Tuning a minibinder against U-box domain-containing protein 34

The target is U-box domain-containing protein 34, from rosids.

Target sequence: MVLLLGACLEYGILIYEYMANGSLEDCLFKKKNKRVLSWQLRFRIAAEIGTGLLFLHQAKPEPLVHRDLKPGNILLDQNYVSKISDVGLARLVPAVAENVTQCCMTSATETFCYIDPKYQQTGMLGVKSDVYSLGIIFLQLLTGRAPMGLAHHAEESIEKDSFVQMLDLSITDWPLEQALCLAKIAVKCAELRRKDRLDLAKLVFPELDKLRDFAEQNMTMTMPIILGCTTPSPSHSEASMQQDLISDLQLAHSESSSAPSTPTKGKP

Starting binder: MKRFLLELEEGDVTVYVYEDGDKYVFIAKQEGLPPIIEISPASENLDDPEELRYIIEGFRRIFRALERDEEE

Predicted complex (target, then binder):
Amino acid sequence: MVLLLGACLEYGILIYEYMANGSLEDCLFKKKNKRVLSWQLRFRIAAEIGTGLLFLHQAKPEPLVHRDLKPGNILLDQNYVSKISDVGLARLVPAVAENVTQCCMTSATETFCYIDPKYQQTGMLGVKSDVYSLGIIFLQLLTGRAPMGLAHHAEESIEKDSFVQMLDLSITDWPLEQALCLAKIAVKCAELRRKDRLDLAKLVFPELDKLRDFAEQNMTMTMPIILGCTTPSPSHSEASMQQDLISDLQLAHSESSSAPSTPTKGKP
Amino acid sequence: MKRFLLELEEGDVTVYVYEDGDKYVFIAKQEGLPPIIEISPASENLDDPEELRYIIEGFRRIFRALERDEEE
Repeated sequence: MVLLLGACLEYGILIYEYMANGSLEDCLFKKKNKRVLSWQLRFRIAAEIGTGLLFLHQAKPEPLVHRDLKPGNILLDQNYVSKISDVGLARLVPAVAENVTQCCMTSATETFCYIDPKYQQTGMLGVKSDVYSLGIIFLQLLTGRAPMGLAHHAEESIEKDSFVQMLDLSITDWPLEQALCLAKIAVKCAELRRKDRLDLAKLVFPELDKLRDFAEQNMTMTMPIILGCTTPSPSHSEASMQQDLISDLQLAHSESSSAPSTPTKGKP
Repeated sequence: MKRFLLELEEGDVTVYVYEDGDKYVFIAKQEGLPPIIEISPASENLDDPEELRYIIEGFRRIFRALERDEEE
């Protein structure tokens, strides 16, 4: 499950467990040049993001809207389990965003490509705003491409039966039917009108769950997981993760695991 | 600061593209509507005419949605 919390409201900072593999942005766009994420991991990550987002949207007494969902806010632990970050800030900002629509856009420099156009226009925030962002992220998982114009490009390519040509070339064994399925979901999530966007719980998540199941079945049959040889080693050093429960509310900022610090387990 | 790279035009939409450090800044304009500003992490597809077409078509679609105001 996504470990979201450890928020310091005083500082507007999220505290999260150690995320050894950085962000999805790092992994997809090769800033650090980690290994290439397999299509199986990408499908699992898509389902994990969908699960985390669904959890936020079903919060009581009213849904939490993330508002800044993007690959840079998807963090990967040492087992490549993905988790959504910056959730506390989304809850704190809704009223401010409504009052300063244009100014906020200039201050949130790397998030505009994922921001729901309707939210930009009206300042009105809803759960469908995150669904738009989710669609763009899914297309980036499939294509490894920059977000500008991506939804339109993918939609046109699907209509012309040429979407396969947009797939990330670093992966040579895409399951084409399943990739196209995710692409179609993504385009419908990124519809410009909110009413045209898919419902996350009823329509998006069930399909993500099927794609995750498909990936799991093919991971055990095709990957050389034979006797724990080559894996990127999901560490089970649990000791370093015990802290979470205890200090969430009090030491959020200073404990902000990866927020500030170098003690990432990325030691050479 | 921002360095102008190129200008795209299609129909009544104009898009100005700037380089700002390791990011691209897109400013899309259509008469009668507020400009749209988009910032992309370092994307190197600005040399591909097909990618540029999808970018400006994307902005045109956004402007059409804003003009139609269909949610009410």

All structures here are computer models, and all effects on binding are predicted from them rather than measured.

Following Ser43→Leu, how does the binder compare with the starting design?

Prediction: It binds better. In a binder loop, Ser43 only grazes the target's Ala146, while leucine rests against both Ala146 and Phe29. The larger, oily side chain probably suits this nonpolar patch. The replacement is kept.

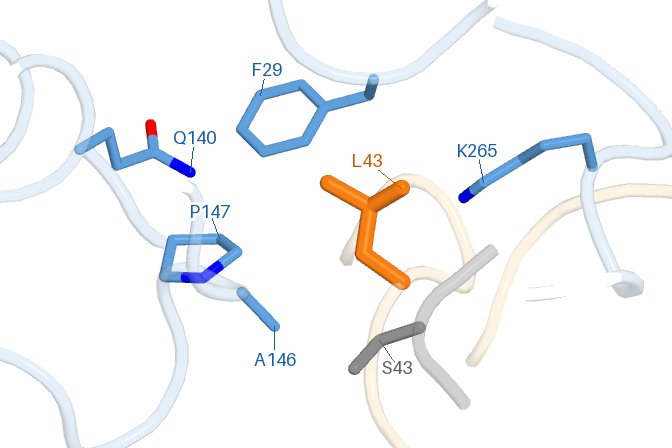
Ser43→Leu near target Phe29 and Ala146, with the old side chain gray, the new one orange and target residues blue. Here and below, any dashes link polar atoms that lie close in one sampled model; the text counts only contacts that most of the models share.

What does Asp22→Asn/Glu50→Asp do to binding?

Prediction: Decline, and a large one. The binder's loop residue Asp22 has no lasting contact, and its helix residue Glu50 just brushes target His153. The variant cannot be placed reliably on the target, so the cause is unclear. Both replacements are dropped.

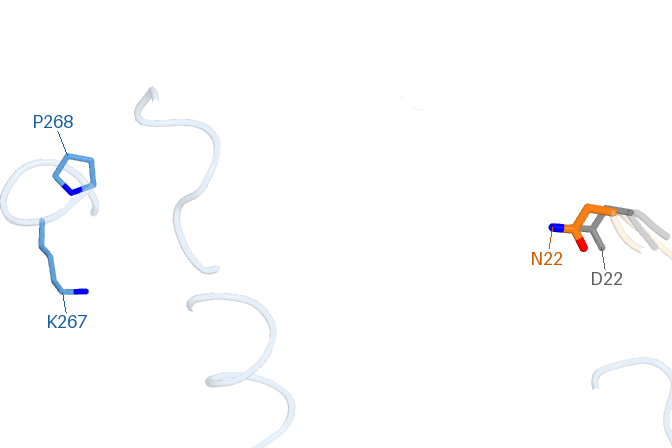
Asp22→Asn, with target Lys267 and Pro268.

Does Phe26→Tyr/Glu38→Gln push affinity up or down?

Prediction: Up, by a lot. On the binder's third strand, tyrosine lies against target Met148 as phenylalanine did. On the fourth, Gln38 gives up glutamate's hydrogen bonds to target Cys113 and Gln120 and nestles against Cys113 and Met148. Binder Ile39 gains a backbone hydrogen bond to target Thr111, and binder Lys23 reaches target Phe112. Shedding a partly buried charge may help, but neither replacement can be credited alone. Both are kept.

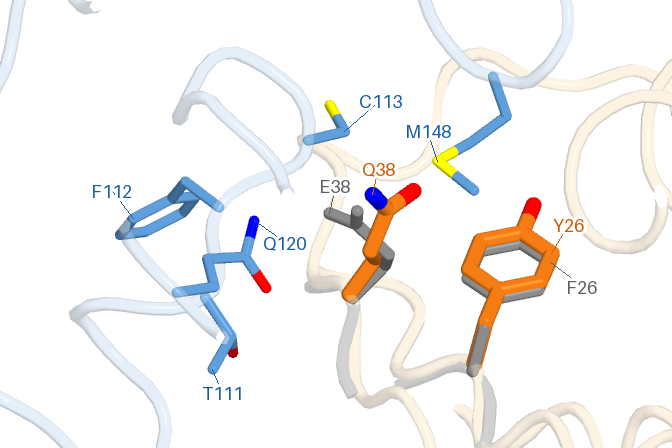
Phe26→Tyr/Glu38→Gln, with target Thr111, Phe112, Cys113, Gln120 and Met148.

Is binding gained or reduced with Lys23→Leu?

Prediction: Reduced, sharply. Lys23, on the binder's third strand, leans on target Phe112, whereas leucine only skims target Glu110. Binder Ile39 also switches a backbone hydrogen bond from target Thr111 to Phe112, suggesting that the strand pairing is disturbed in this design. Lysine stays.

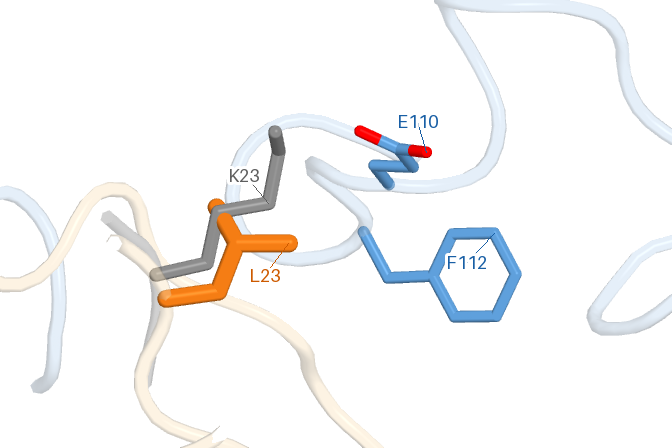
Lys23→Leu beside target Glu110 and Phe112.

Does Ile37→Ala/Asp69→Asn improve affinity?

Prediction: No, affinity drops steeply. The binder's fourth-strand Ile37 has little contact to lose. Its helix residue Asp69, however, forms a salt bridge with target Lys118 and touches Arg193, and neutral asparagine holds neither. The lost charge is a plausible cause, though alanine may also weaken the strand. Neither is kept.

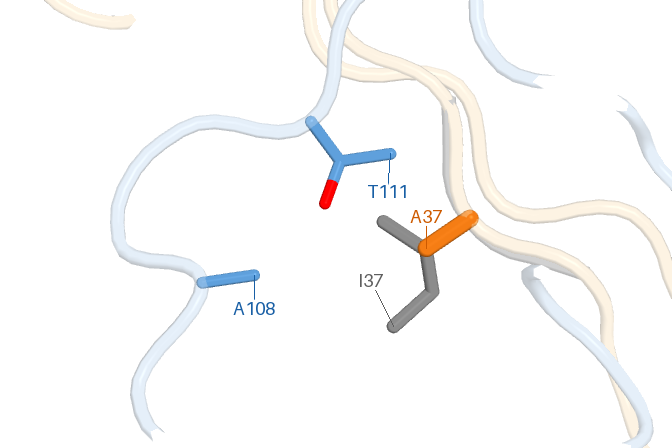
Ile37→Ala, with target Ala108 and Thr111.

After Tyr26→Glu/Asp69→Tyr, how does the binder compare with the best design so far?

Prediction: It binds far worse. No trustworthy pose emerges, so the new contacts are unknown. The binder trades a ring against target Met148 for a charge, and an acid beside target Lys118 for a ring; either could be a mismatch. Both are discarded.

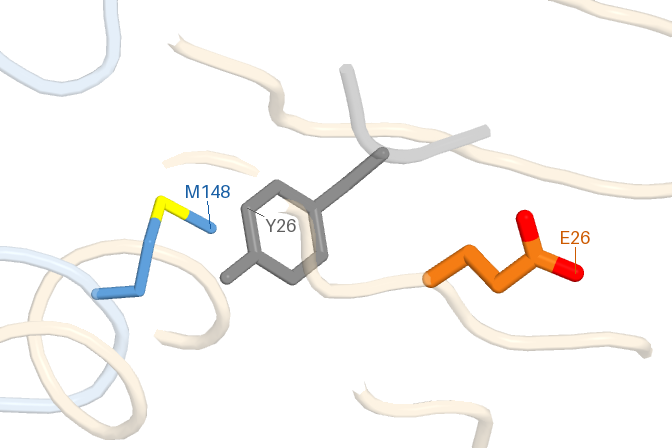
Tyr26→Glu near target Met148, with the variant laid onto the earlier design's pose.

What verdict sums up the effect of Tyr54→His on binding?

Prediction: Decline. From the binder's helix, Tyr54 covers target His152, His153 and Glu156, and hydrogen bonds to the last. Histidine keeps the two histidine contacts but loses Glu156, probably because it lacks tyrosine's reach and hydroxyl. Tyrosine stays.

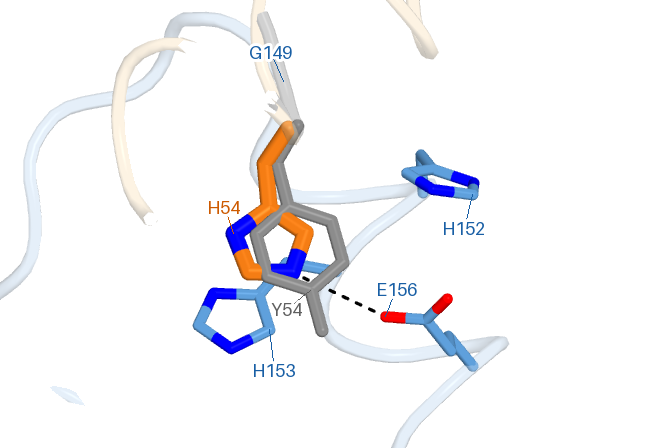
Tyr54→His, with target Gly149, His152, His153 and Glu156.

Which way does Ile39→Thr/Gly58→Ser move affinity?

Prediction: Up. Threonine, branched like isoleucine and comfortable in a strand, preserves the binder's backbone hydrogen bonds to target Thr111 and Cys113 and its contact with Phe112. In the helix, Ser58 only grazes target Gly149 and His152, and elsewhere binder Lys23 leaves Phe112. These contacts do not explain the gain. Both replacements carry forward.

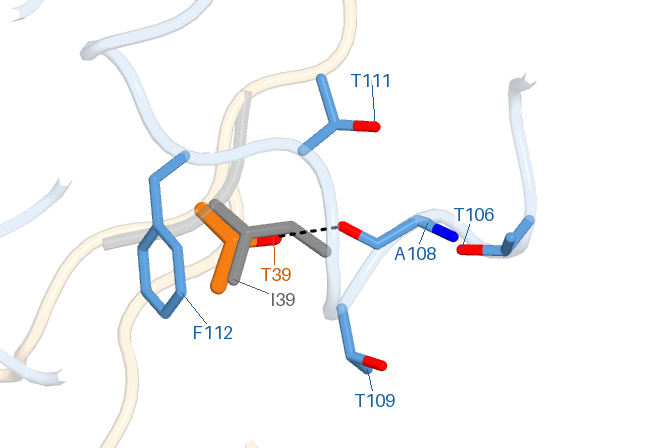
Ile39→Thr, with target Ala108, Thr109, Thr111 and Phe112.

Does Pro41→Ala gain or lose binding?

Prediction: It loses a great deal. On the binder's fourth strand, Pro41 sits against target Phe112 and Pro147. Alanine leaves both and scarcely reaches target Glu25. Proline's rigid ring likely supplies both a snug nonpolar surface and the right backbone shape, so it stays.

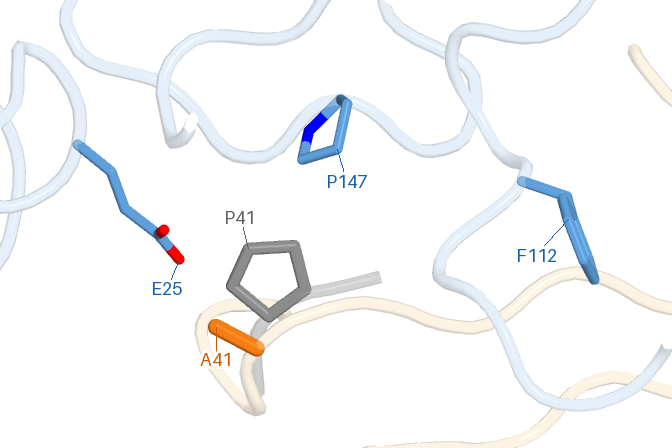
Pro41→Ala, with target Glu25, Phe112 and Pro147.

Is affinity improved by Arg53→Gly/Tyr54→Asp?

Prediction: No, it falls heavily. Both binder helix residues engage target Glu156, arginine by a salt bridge and tyrosine by a hydrogen bond. Glycine offers no contact, and aspartate, although it hydrogen bonds to target His153, brings a negative charge close to Glu156. Attraction seems to give way to repulsion. Both are rejected.

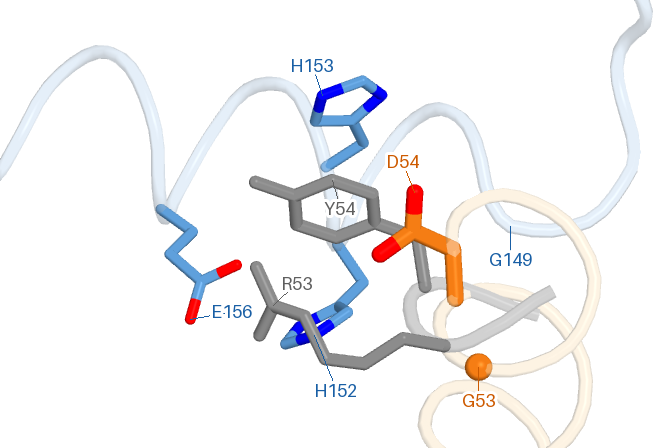
Arg53→Gly/Tyr54→Asp, with target His152, His153 and Glu156.

With Thr39→Asn/Glu44→Arg/Glu57→Thr, how does binding compare with the best design so far?

Prediction: It is much worse. Binder Asn39 bonds to the backbone of target Glu110, but the strand's backbone pairing with Thr111 and Cys113 is gone. In the binder's loop, Arg44 keeps a hydrogen bond to target Met148 but loses the packing there, and in its helix, Thr57 touches target His152 without glutamate's hydrogen bond. The broken pairing is a likely contributor. None is kept.

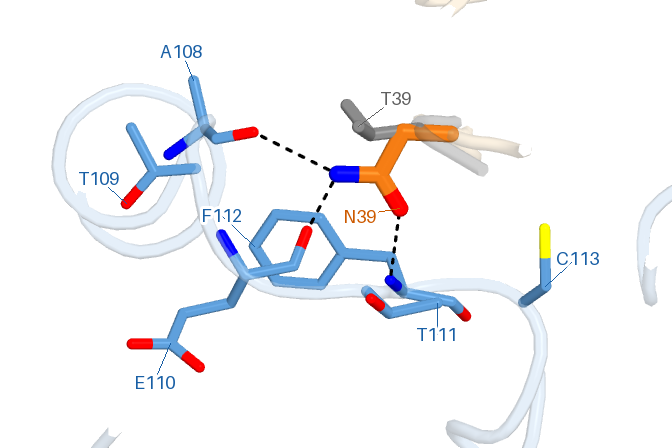
Thr39→Asn, with target Glu110, Thr111, Phe112 and Cys113.

What does Phe59→Leu/Arg68→His mean for binding?

Prediction: Decline. Both sit in the binder's helix. Leu59 still meets target Met148, though with a smaller side chain. His68 relieves a like-charge pairing with target Arg193 but also loses arginine's packing against it. Reduced contact at either site could be responsible, and both are dropped.

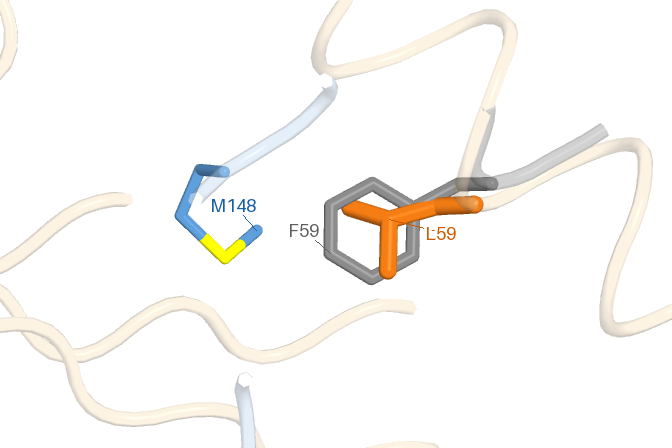
Phe59→Leu beside target Met148.

Does Lys23→Leu/Glu44→Ser/Leu66→Arg send affinity up or down?

Prediction: Up. The binder's helix position 66 moves from target Lys118 to Gln121, a polar neighbor that may suit arginine. Its loop residue Ser44 retains only light contact with target Ala146 and Met148, while Leu23 brushes target Phe112. Lys23→Leu was costly alone, but lysine has since lost its target contact, which may make it easier to replace. The credit cannot be divided, and all three are kept.

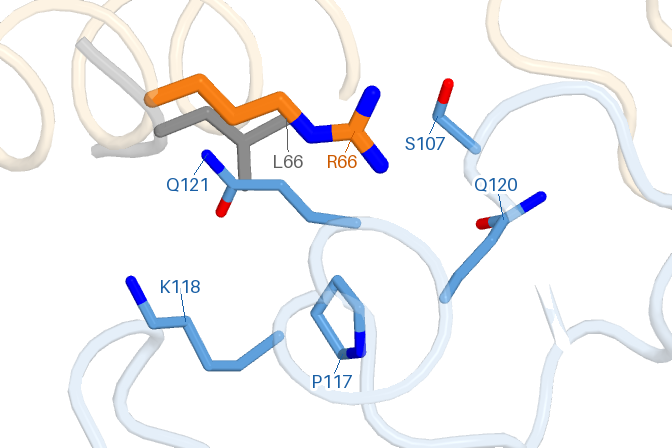
Leu66→Arg, with target Pro117, Lys118, Gln120 and Gln121.

Is binding gained or reduced with Tyr54→His/Ala65→Val?

Prediction: Greatly reduced. In the binder's helix, His54 hydrogen bonds to target His152 and still touches Glu156, but tyrosine's hydrogen bond to that acid is missing again. Val65 meets target Leu192 as alanine did. The result fits the earlier loss with histidine, though valine, a poorer helix former, may add to it. Neither is kept.

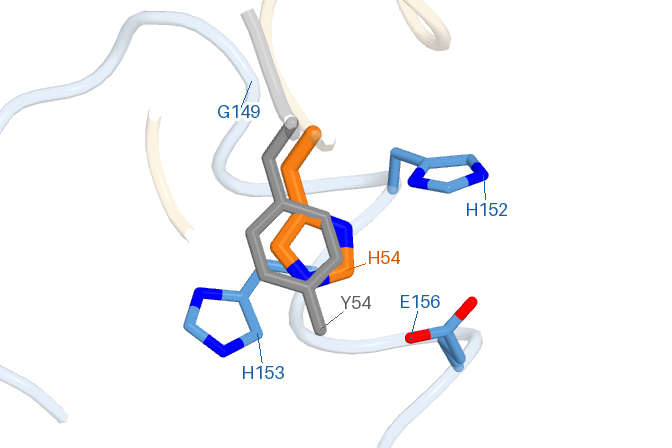
Tyr54→His, with target His152, His153 and Glu156.

Does Pro41→Lys/Glu51→Asp/Asp69→Glu improve affinity?

Prediction: No, affinity drops markedly. Binder Lys41 leaves target Phe112 for Glu25 and approaches the like-charged Lys30. In the binder's helix, Asp51 remains peripheral, and Glu69 loses the salt bridge to target Lys118 despite keeping its charge. The whole binder shifts and its strand pairing comes undone, so blame is hard to assign. All three are discarded.

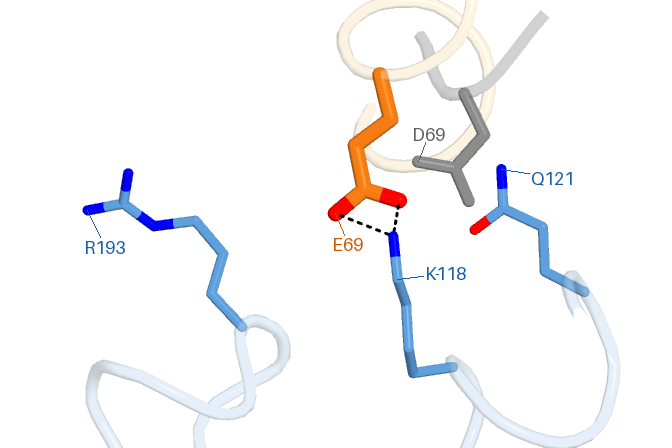
Asp69→Glu, with target Lys118, Gln121 and Arg193.

The best design overall carries Lys23→Leu/Phe26→Tyr/Glu38→Gln/Ile39→Thr/Ser43→Leu/Glu44→Ser/Gly58→Ser/Leu66→Arg. It is predicted to bind far better than the starting design, with a confidently modelled interface.

Final binder: MKRFLLELEEGDVTVYVYEDGDLYVYIAKQEGLPPIIQTSPALSNLDDPEELRYIIESFRRIFRARERDEEE

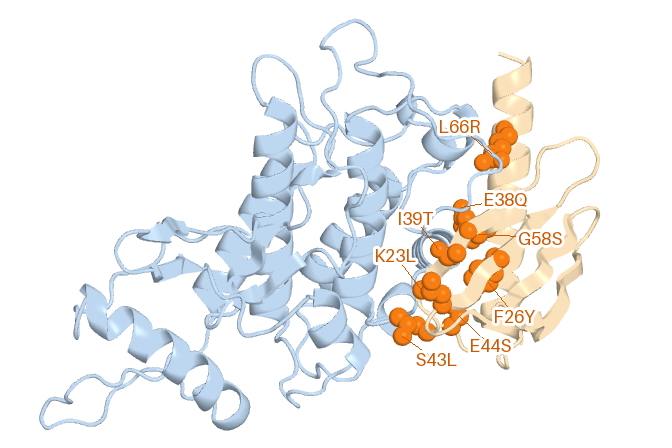
The final complex, with the target pale blue, the binder pale orange and side chains that differ from the start as orange spheres.

So what does this target want? The predictions favor a binder strand whose backbone, at positions 37 and 39, pairs with target Thr111 and Cys113, with a branched side chain such as threonine at 39. They favor binder Pro41 against target Phe112 and a nonpolar residue such as Leu43 against target Phe29 and Ala146. Binder Tyr26, Ile55 and Phe59 supply hydrophobic cover for target Met148, while Ile62 and Ala65 meet target Leu192.

Along the binder's helix, the models favor Tyr54 hydrogen bonding to target Glu156, and retain three salt bridges from binder to target: Arg53 to Glu156, Arg61 to Glu155 and Asp69 to Lys118.

The clearest things to avoid, by these predictions, are replacing binder Pro41 or Tyr54 and disturbing the strand pairing. An acid facing target Glu156 at position 54 and the loss of binder Asp69 also look unfavorable, though both appear only alongside other replacements.